User: Here are a ribonuclease P protein component from a Cloacimonadota bacterium and a minibinder designed against it.

Target: MEEKSLQEEERRGGRNLLSLRKVNKIRKNSDFKEIFRSGKRKTGKNLTIIFIEKKGFKFGITFKKGVKSAVKRNRTKRRLTEIIRMRKELMKKDIHIVTHLSKTAIDLSFDELSGEFNHLLKDANIIE

Starting binder: NPELLEKIDKIVKEATEEVMEELEGEGLSEQIKIIMVYSSIEERIEKFLKEEGIKELSPEDSNAVKDIMFKYLDKAIPDNQ

Predicted structure:
């Protein structure tokens, strides 16, 4: 049981708004590929999370082939980013996570999207 | 097992090339292309294994398949930076 890990969790809990910036997005193709190669996967009805325990918090949001509307893609990405922002304080501090959205995910209400995402996080032991 | 991996290599090569051609000109980011190619390859490998009556791969064969997948994915969509 590491005292440093406990202190890191307490520090990160106080910075919700600032912690979802450009630096928290997965930028390198190699880092993105590593998540698919080595990551764990939890699949829901409308979305799948793929994740790996790695230093820092990084996220990516992507869509299944056939999601045609750029407007709907951008709206859903914005909504999921906000959901991630609201949950980041409760999530494991050192995790890189990609959320893969199906065609049906873009038609979910905010509450449905949030509920499914939260359920998958609990299923994956990323939050309590 | 070498014979299986040779067939999978051909499947992955062809799938990667086909999907990359389909995605050309759609204005998709490289990260979106990566997942679309990866997912398409996965589906074709899964279909092939099912047709061969193979329910699970050994850890060694599973790793070899992933090496093949990323060999072609890296060639098609190189790592940036």
């Amino acid at each position: 049981m590491e005292e440093k890990s406990l202190q890191e969790e307490e520090r990160r809990g106080g910075r919700n708004l600032l912690s979802l910036r450009k630096v928290n997005k997965i930028r390198k193709n190699s880092d993105f590929k590593e998540i698919f190669r080595s990551g764990k996967r939890k699949t829901g009805k409308n979305l799948t999370i793929i994740f790996i325990e790695k230093k820092g918090f990084k996220f990516g949001i992507t869509f299944k082939k056939g999601v045609k509307s750029a407007v709907k893609r951008n709206r859903t990405k914005r909504r999921l980013t906000e959901i991630i922002r609201m949950r980041k304080e409760l999530m494991k501090k050192d995790i890189h996570i990609v959320t893969h959205l199906s065609k049906t995910a873009i038609d979910l209400s905010f509450d449905e999207l949030s509920g499914e995402f939260n359920h998958l996080l609990k299923d994956a032991n990323i939050i309590e | 097992n070498p014979e299986l991996l040779e067939k999978i290599d051909k499947i992955v090569k062809e799938a990667t090339e086909e999907v990359m051609e389909e995605l050309e000109g759609e204005g998709l980011s490289e990260q979106i292309k990566i997942i679309m190619v990866y997912s398409s390859i996965e589906e074709r490998i899964e279909k092939f294994l099912k047709e061969e009556g193979i329910k699970e791969l050994s850890p060694e064969d599973s790793n070899a398949v992933k090496d093949i997948m990323f060999k072609y994915l890296d060639k098609a969509i190189p790592d940036n930076q």

How does the binder sit?

Advisor: Mostly through its second and third helices and its tail. Binder I34, I35, Y38 and F70 cover a patch around target F32 and F36. Acidic side chains pair with the target's basic ones: binder E22 with K65, E42 with R41, D67 with R37, and D74 and D79 with K33. All structures and binding effects here, however plausible, are computed rather than measured.

User: What happens with I to K at position 32 and F to T at position 70 of the binder?

Advisor: Predicted binding is weaker, and the mutant cannot be placed reliably. Binder I32 only grazes target T62, whereas F70 lies against target K33, F36 and R37. Losing that ring may be the cost, though the added positive charge could also suit this basic surface poorly.

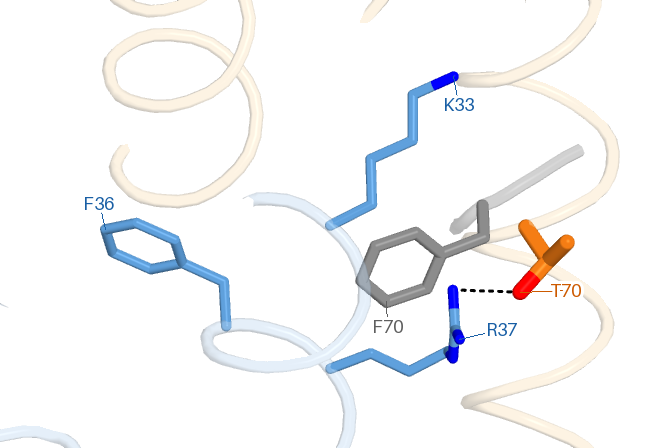
F to T at position 70 near target K33, F36 and R37, with the old side chain gray, the new one orange and target residues blue. In every panel, a dashed line is a polar contact in that particular model; the discussion ignores those that don't recur across predictions.

User: And E to D at position 30 with I to E at position 32?

Advisor: Predicted binding is stronger, so this becomes the working design. The shorter D30 keeps the hydrogen bond to target N29 and also nestles against it. Binder E32 trades a glancing contact with target T62 for one with K77, where negative charge should be welcome. Either mutation could be responsible.

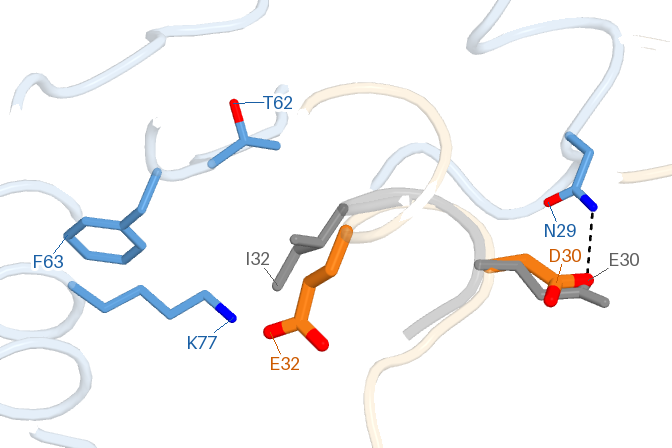
E to D at position 30 and I to E at position 32, with target N29, T62, F63 and K77.

User: What about F to M at position 70?

Advisor: Predicted binding is much weaker. Methionine still meets target K33 and R37 but misses F36, and binder K66, L73 and D79 lose interactions too. A new salt bridge from binder E32 to target R73 does not compensate. A flexible chain probably cannot replace ring-to-ring packing.

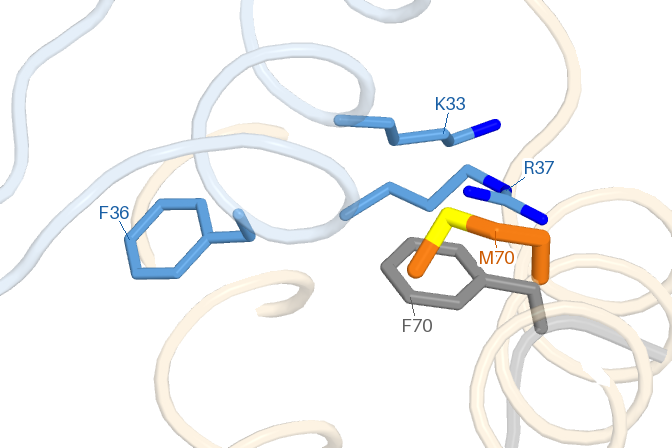
F to M at position 70, with target K33, F36 and R37.

User: D to G at position 74?

Advisor: The mutation makes predicted binding weaker. Binder D74 forms a salt bridge with target K33, which glycine hardly reaches. The lost charge pair is the likely cause, and glycine may also loosen the helix.

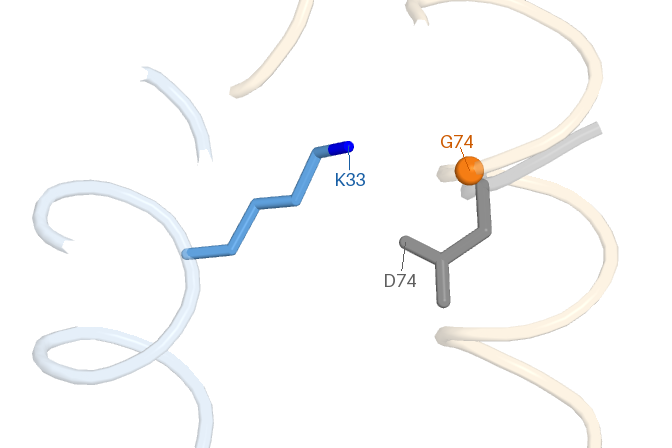
D to G at position 74, with target K33.

User: How about Y to I at position 38 with I to Q at position 41?

Advisor: This mutant has stronger predicted binding and is the new working design. Binder I38 still rests on target F36, without tyrosine's hydrogen bonds to the F36 backbone and R41. Position 41 makes no lasting contact either way, and binder N80 lets go of target N29. The contacts do not explain the gain.

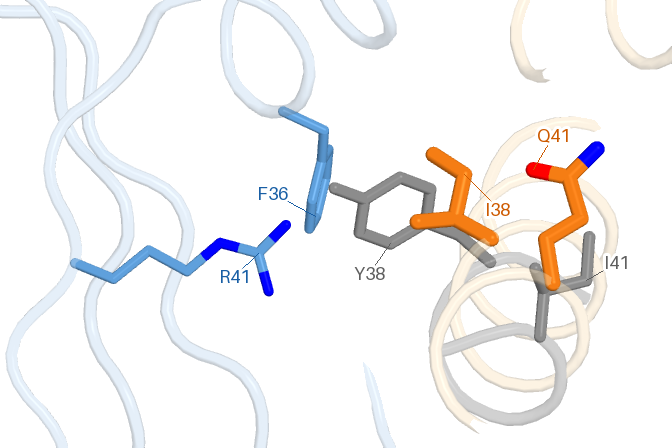
Y to I at position 38 and I to Q at position 41, with target F36 and R41.

User: F to I at position 70?

Advisor: Much weaker binding is predicted. Isoleucine keeps target R37 but loses K33 and F36. As with methionine, binder K66 loses its hydrogen bond to the target R37 backbone. Being hydrophobic seems insufficient here without the ring's breadth.

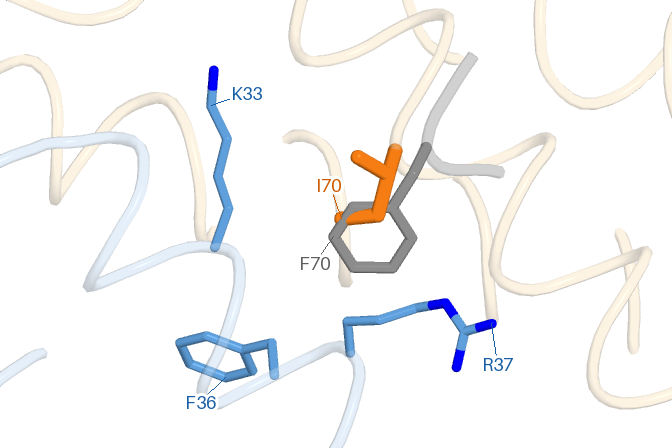
F to I at position 70, with target K33, F36 and R37.

User: E to M at position 32?

Advisor: Predicted binding is about the same, so E32 stays. The glutamate has no persistent partner in the working design, while methionine leans on target F63 to no evident benefit.

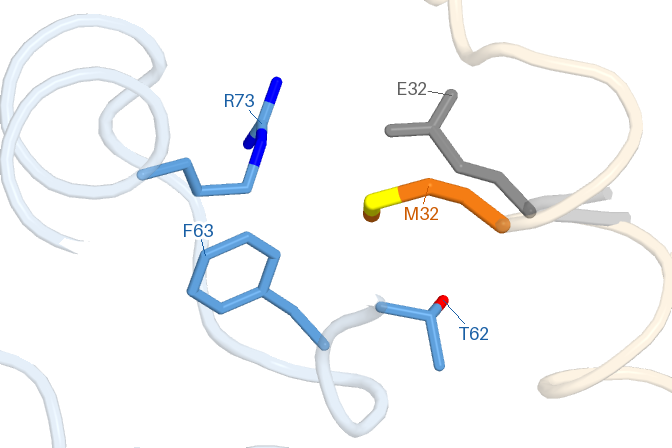
E to M at position 32, with target T62, F63 and R73.

User: What of I to L at position 34 and M to L at position 36?

Advisor: Together they give weaker predicted binding. Binder L34 keeps target N29 and K33 but loses F32, while L36 lies on target K65 as methionine does. Binder Q31 gains a hydrogen bond to the target R27 backbone. Isoleucine's shape may fit better at 34, but that mutation is not isolated.

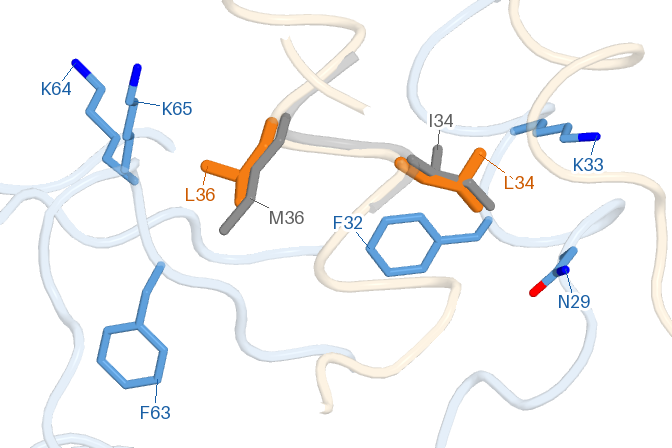
I to L at position 34 and M to L at position 36, with target N29, F32, K33, F63, K64 and K65.

User: I to R at position 38 with D to S at position 79?

Advisor: Predicted binding is far weaker, with no trustworthy arrangement of the complex. The mutations remove a hydrophobic partner for target F36 and an acid that pairs with target K33. Arginine may also be repelled by target R37 and R41.

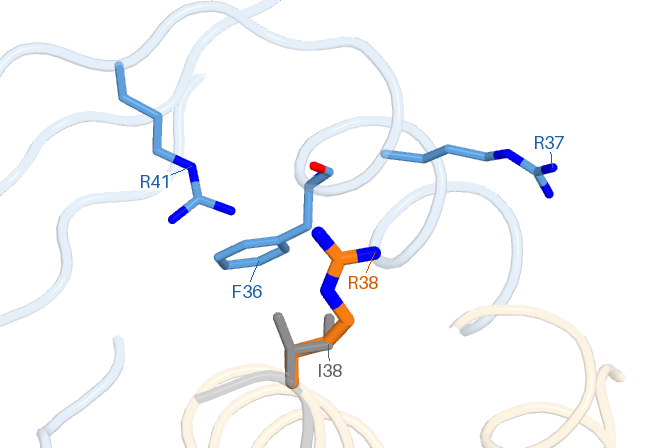
I to R at position 38, laid onto the earlier design's pose, with target F36, R37 and R41.

User: E to Y at position 22 and I to Q at position 77?

Advisor: The pair leaves predicted binding much weaker. Binder E22 has a salt bridge to target K65, and tyrosine finds no stable partner. Binder Q77 retains the backbone hydrogen bond to target K33. The lost salt bridge is the visible change, though replacing isoleucine might also unsettle the tail.

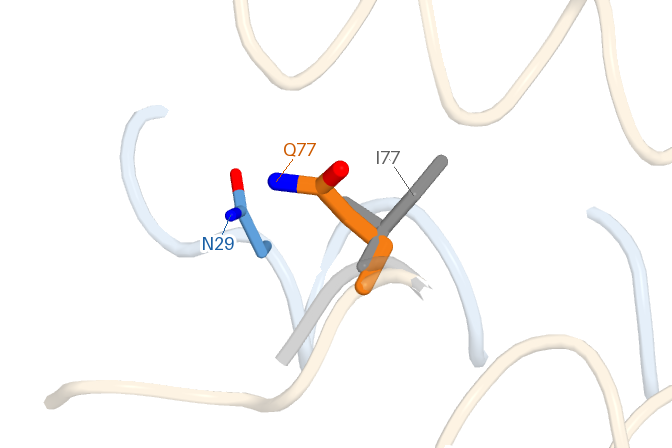
I to Q at position 77, with target N29.

User: I to W at position 34?

Advisor: Here predicted binding is much weaker. Tryptophan keeps target F32 and K33 and reaches F36, but leaves N29. Binder D30 also loses target N29, and binder Q31 swaps the target I26 backbone for N29. The bulky ring appears to displace its neighbours.

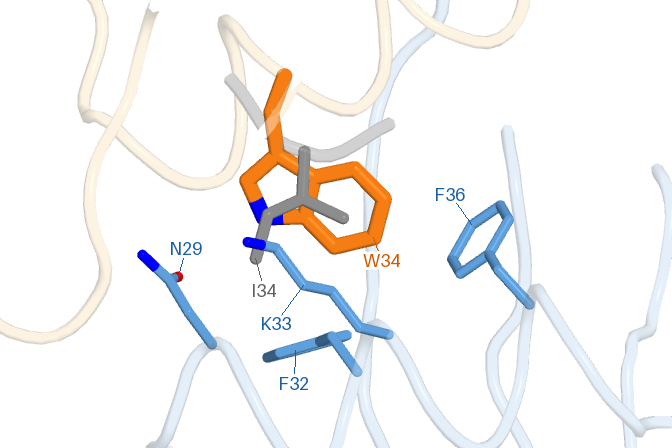
I to W at position 34, with target N29, F32, K33 and F36.

User: D to M at position 79 with Q to L at position 81?

Advisor: Far weaker binding is expected. Methionine stays against target S30 but cannot form aspartate's salt bridge with K33. Binder L81 only brushes target K28, where glutamine has no regular contact. The missing charge is the likelier cause.

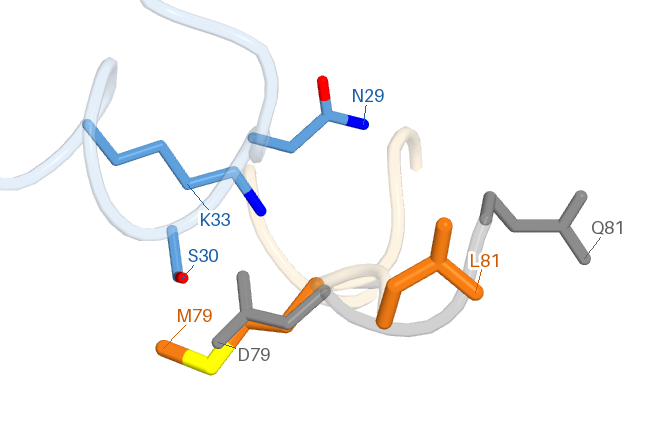
D to M at position 79 and Q to L at position 81, with target N29, S30 and K33.

User: I to Y at position 38 and Q to R at position 81?

Advisor: Predicted binding comes out weaker. Either residue at 38 sits on target F36, and neither at 81 holds a contact, so the contacts offer no explanation. Isoleucine may fit better, or extra positive charge may be unfavorable.

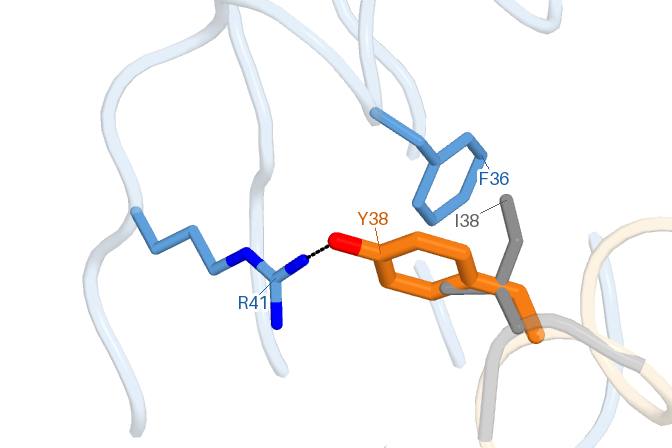
I to Y at position 38, with target F36 and R41.

User: D to M at position 30 with I to R at position 77?

Advisor: Predicted binding is much weaker, and the mutant's position on the target is uncertain. Methionine cannot reproduce the hydrogen bond from binder D30 to target N29. Arginine puts positive charge where the binder backbone meets target K33. Either could be disruptive.

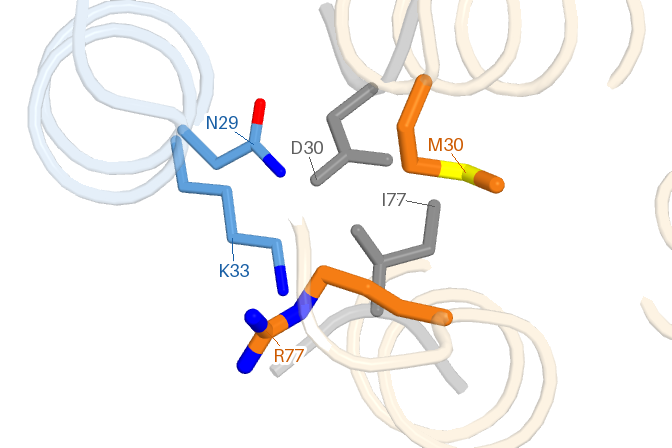
D to M at position 30 and I to R at position 77, with target N29 and K33.

User: I to G at position 35?

Advisor: Predicted binding is much stronger, and this is now the working design. Binder I35 lies against target F36, T62 and H100, while glycine hydrogen-bonds to H100 through its backbone. Binder Q31 gains a backbone hydrogen bond to target T62, binder E32 a salt bridge to target R73, and binder I34 contact with target F36. Removing the side chain probably lets the helix settle closer, outweighing glycine's usual cost in a helix.

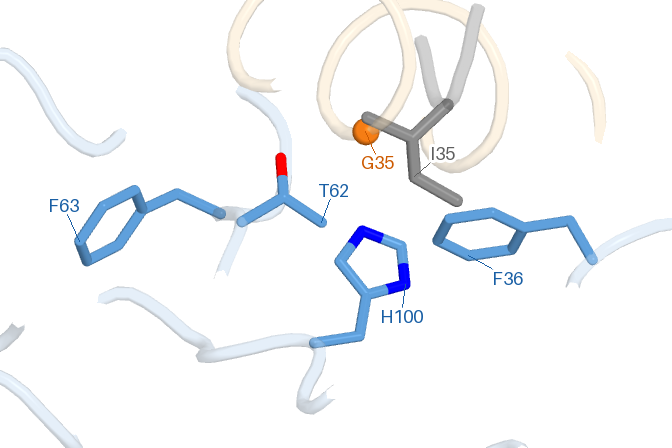
I to G at position 35, with target F36, T62, F63 and H100.

User: E to W at position 32 with D to T at position 79?

Advisor: Predicted binding barely changes, and neither mutation is kept. Binder W32 exchanges salt bridges with target R73 and K77 for packing against them, T62 and F63, plus a hydrogen bond to the target I61 backbone. Binder T79 keeps target S30 but loses the K33 salt bridge. A gain at 32 may offset a loss at 79, or both may be neutral.

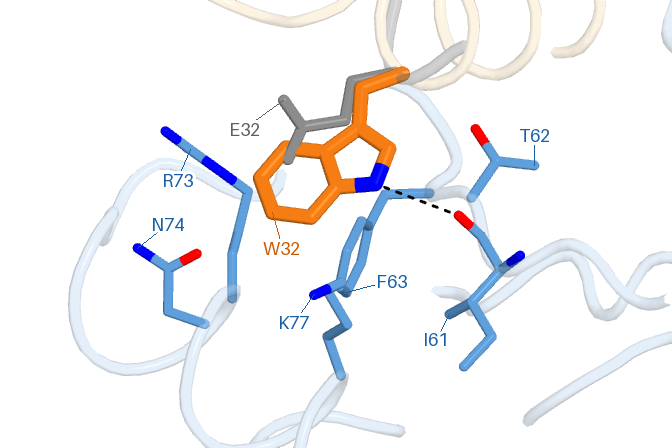
E to W at position 32, with target I61, T62, F63, R73, N74 and K77.

User: E to S at position 42?

Advisor: There is little difference in predicted binding, and E42 stays. Serine gives up the salt bridge to target R41, suggesting that this pair contributes little.

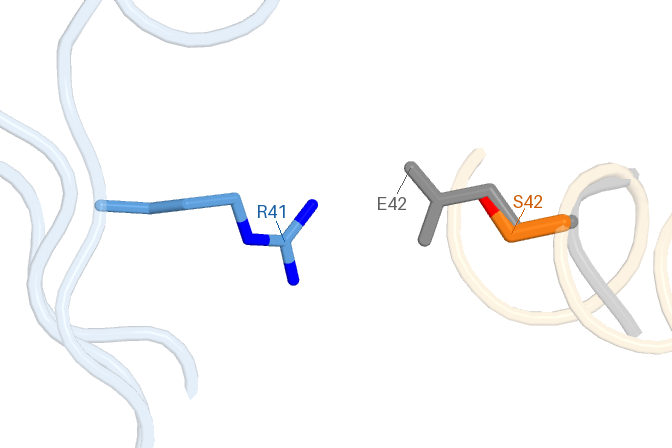
E to S at position 42, with target R41.

User: S to D at position 40?

Advisor: Predicted binding is essentially unchanged, so S40 remains. Serine skims target K65, while aspartate presses against it and forms a salt bridge. The cost of shedding water from the charges may cancel the attraction.

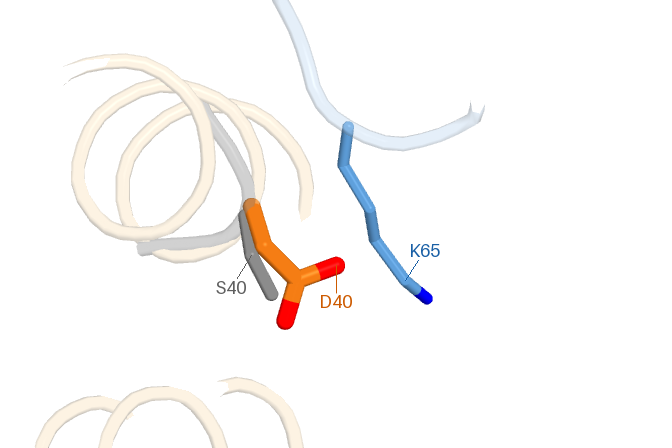
S to D at position 40, with target K65.

User: Which design is best overall?

Advisor: The working design, with E to D at position 30, I to E at 32, I to G at 35, Y to I at 38 and I to Q at 41. Its predicted binding is much stronger than the starting binder's, and its interface is modelled with confidence.

Final binder: NPELLEKIDKIVKEATEEVMEELEGEGLSDQEKIGMVISSQEERIEKFLKEEGIKELSPEDSNAVKDIMFKYLDKAIPDNQ

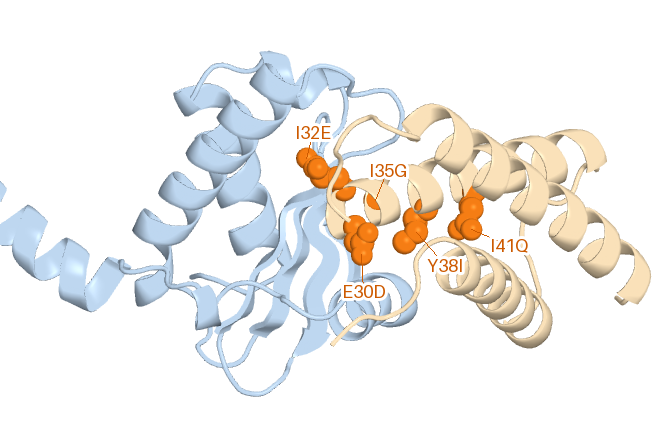
The whole final complex, with the target pale blue, the binder pale orange and side chains that differ from the start as orange spheres.

User: So what does this target want from a binder?

Advisor: The predictions favor a close-fitting hydrophobic core around target F32 and F36: phenylalanine at binder position 70, isoleucine at 34 and probably 38, and glycine at 35, which seems to make room beside target T62 and H100. Around that core, they favor aspartate at 74, and probably 79, for target K33, and a short hydrogen-bonding residue such as D30 for target N29. Binder position 32 accepts glutamate or a large hydrophobic residue, while acids at 40 and 42 appear optional.

They argue against non-aromatic replacements for binder F70, bulk at 34 and stripping the acids around target K33. Added positive charge also looks unfavorable, though it only appears alongside other mutations.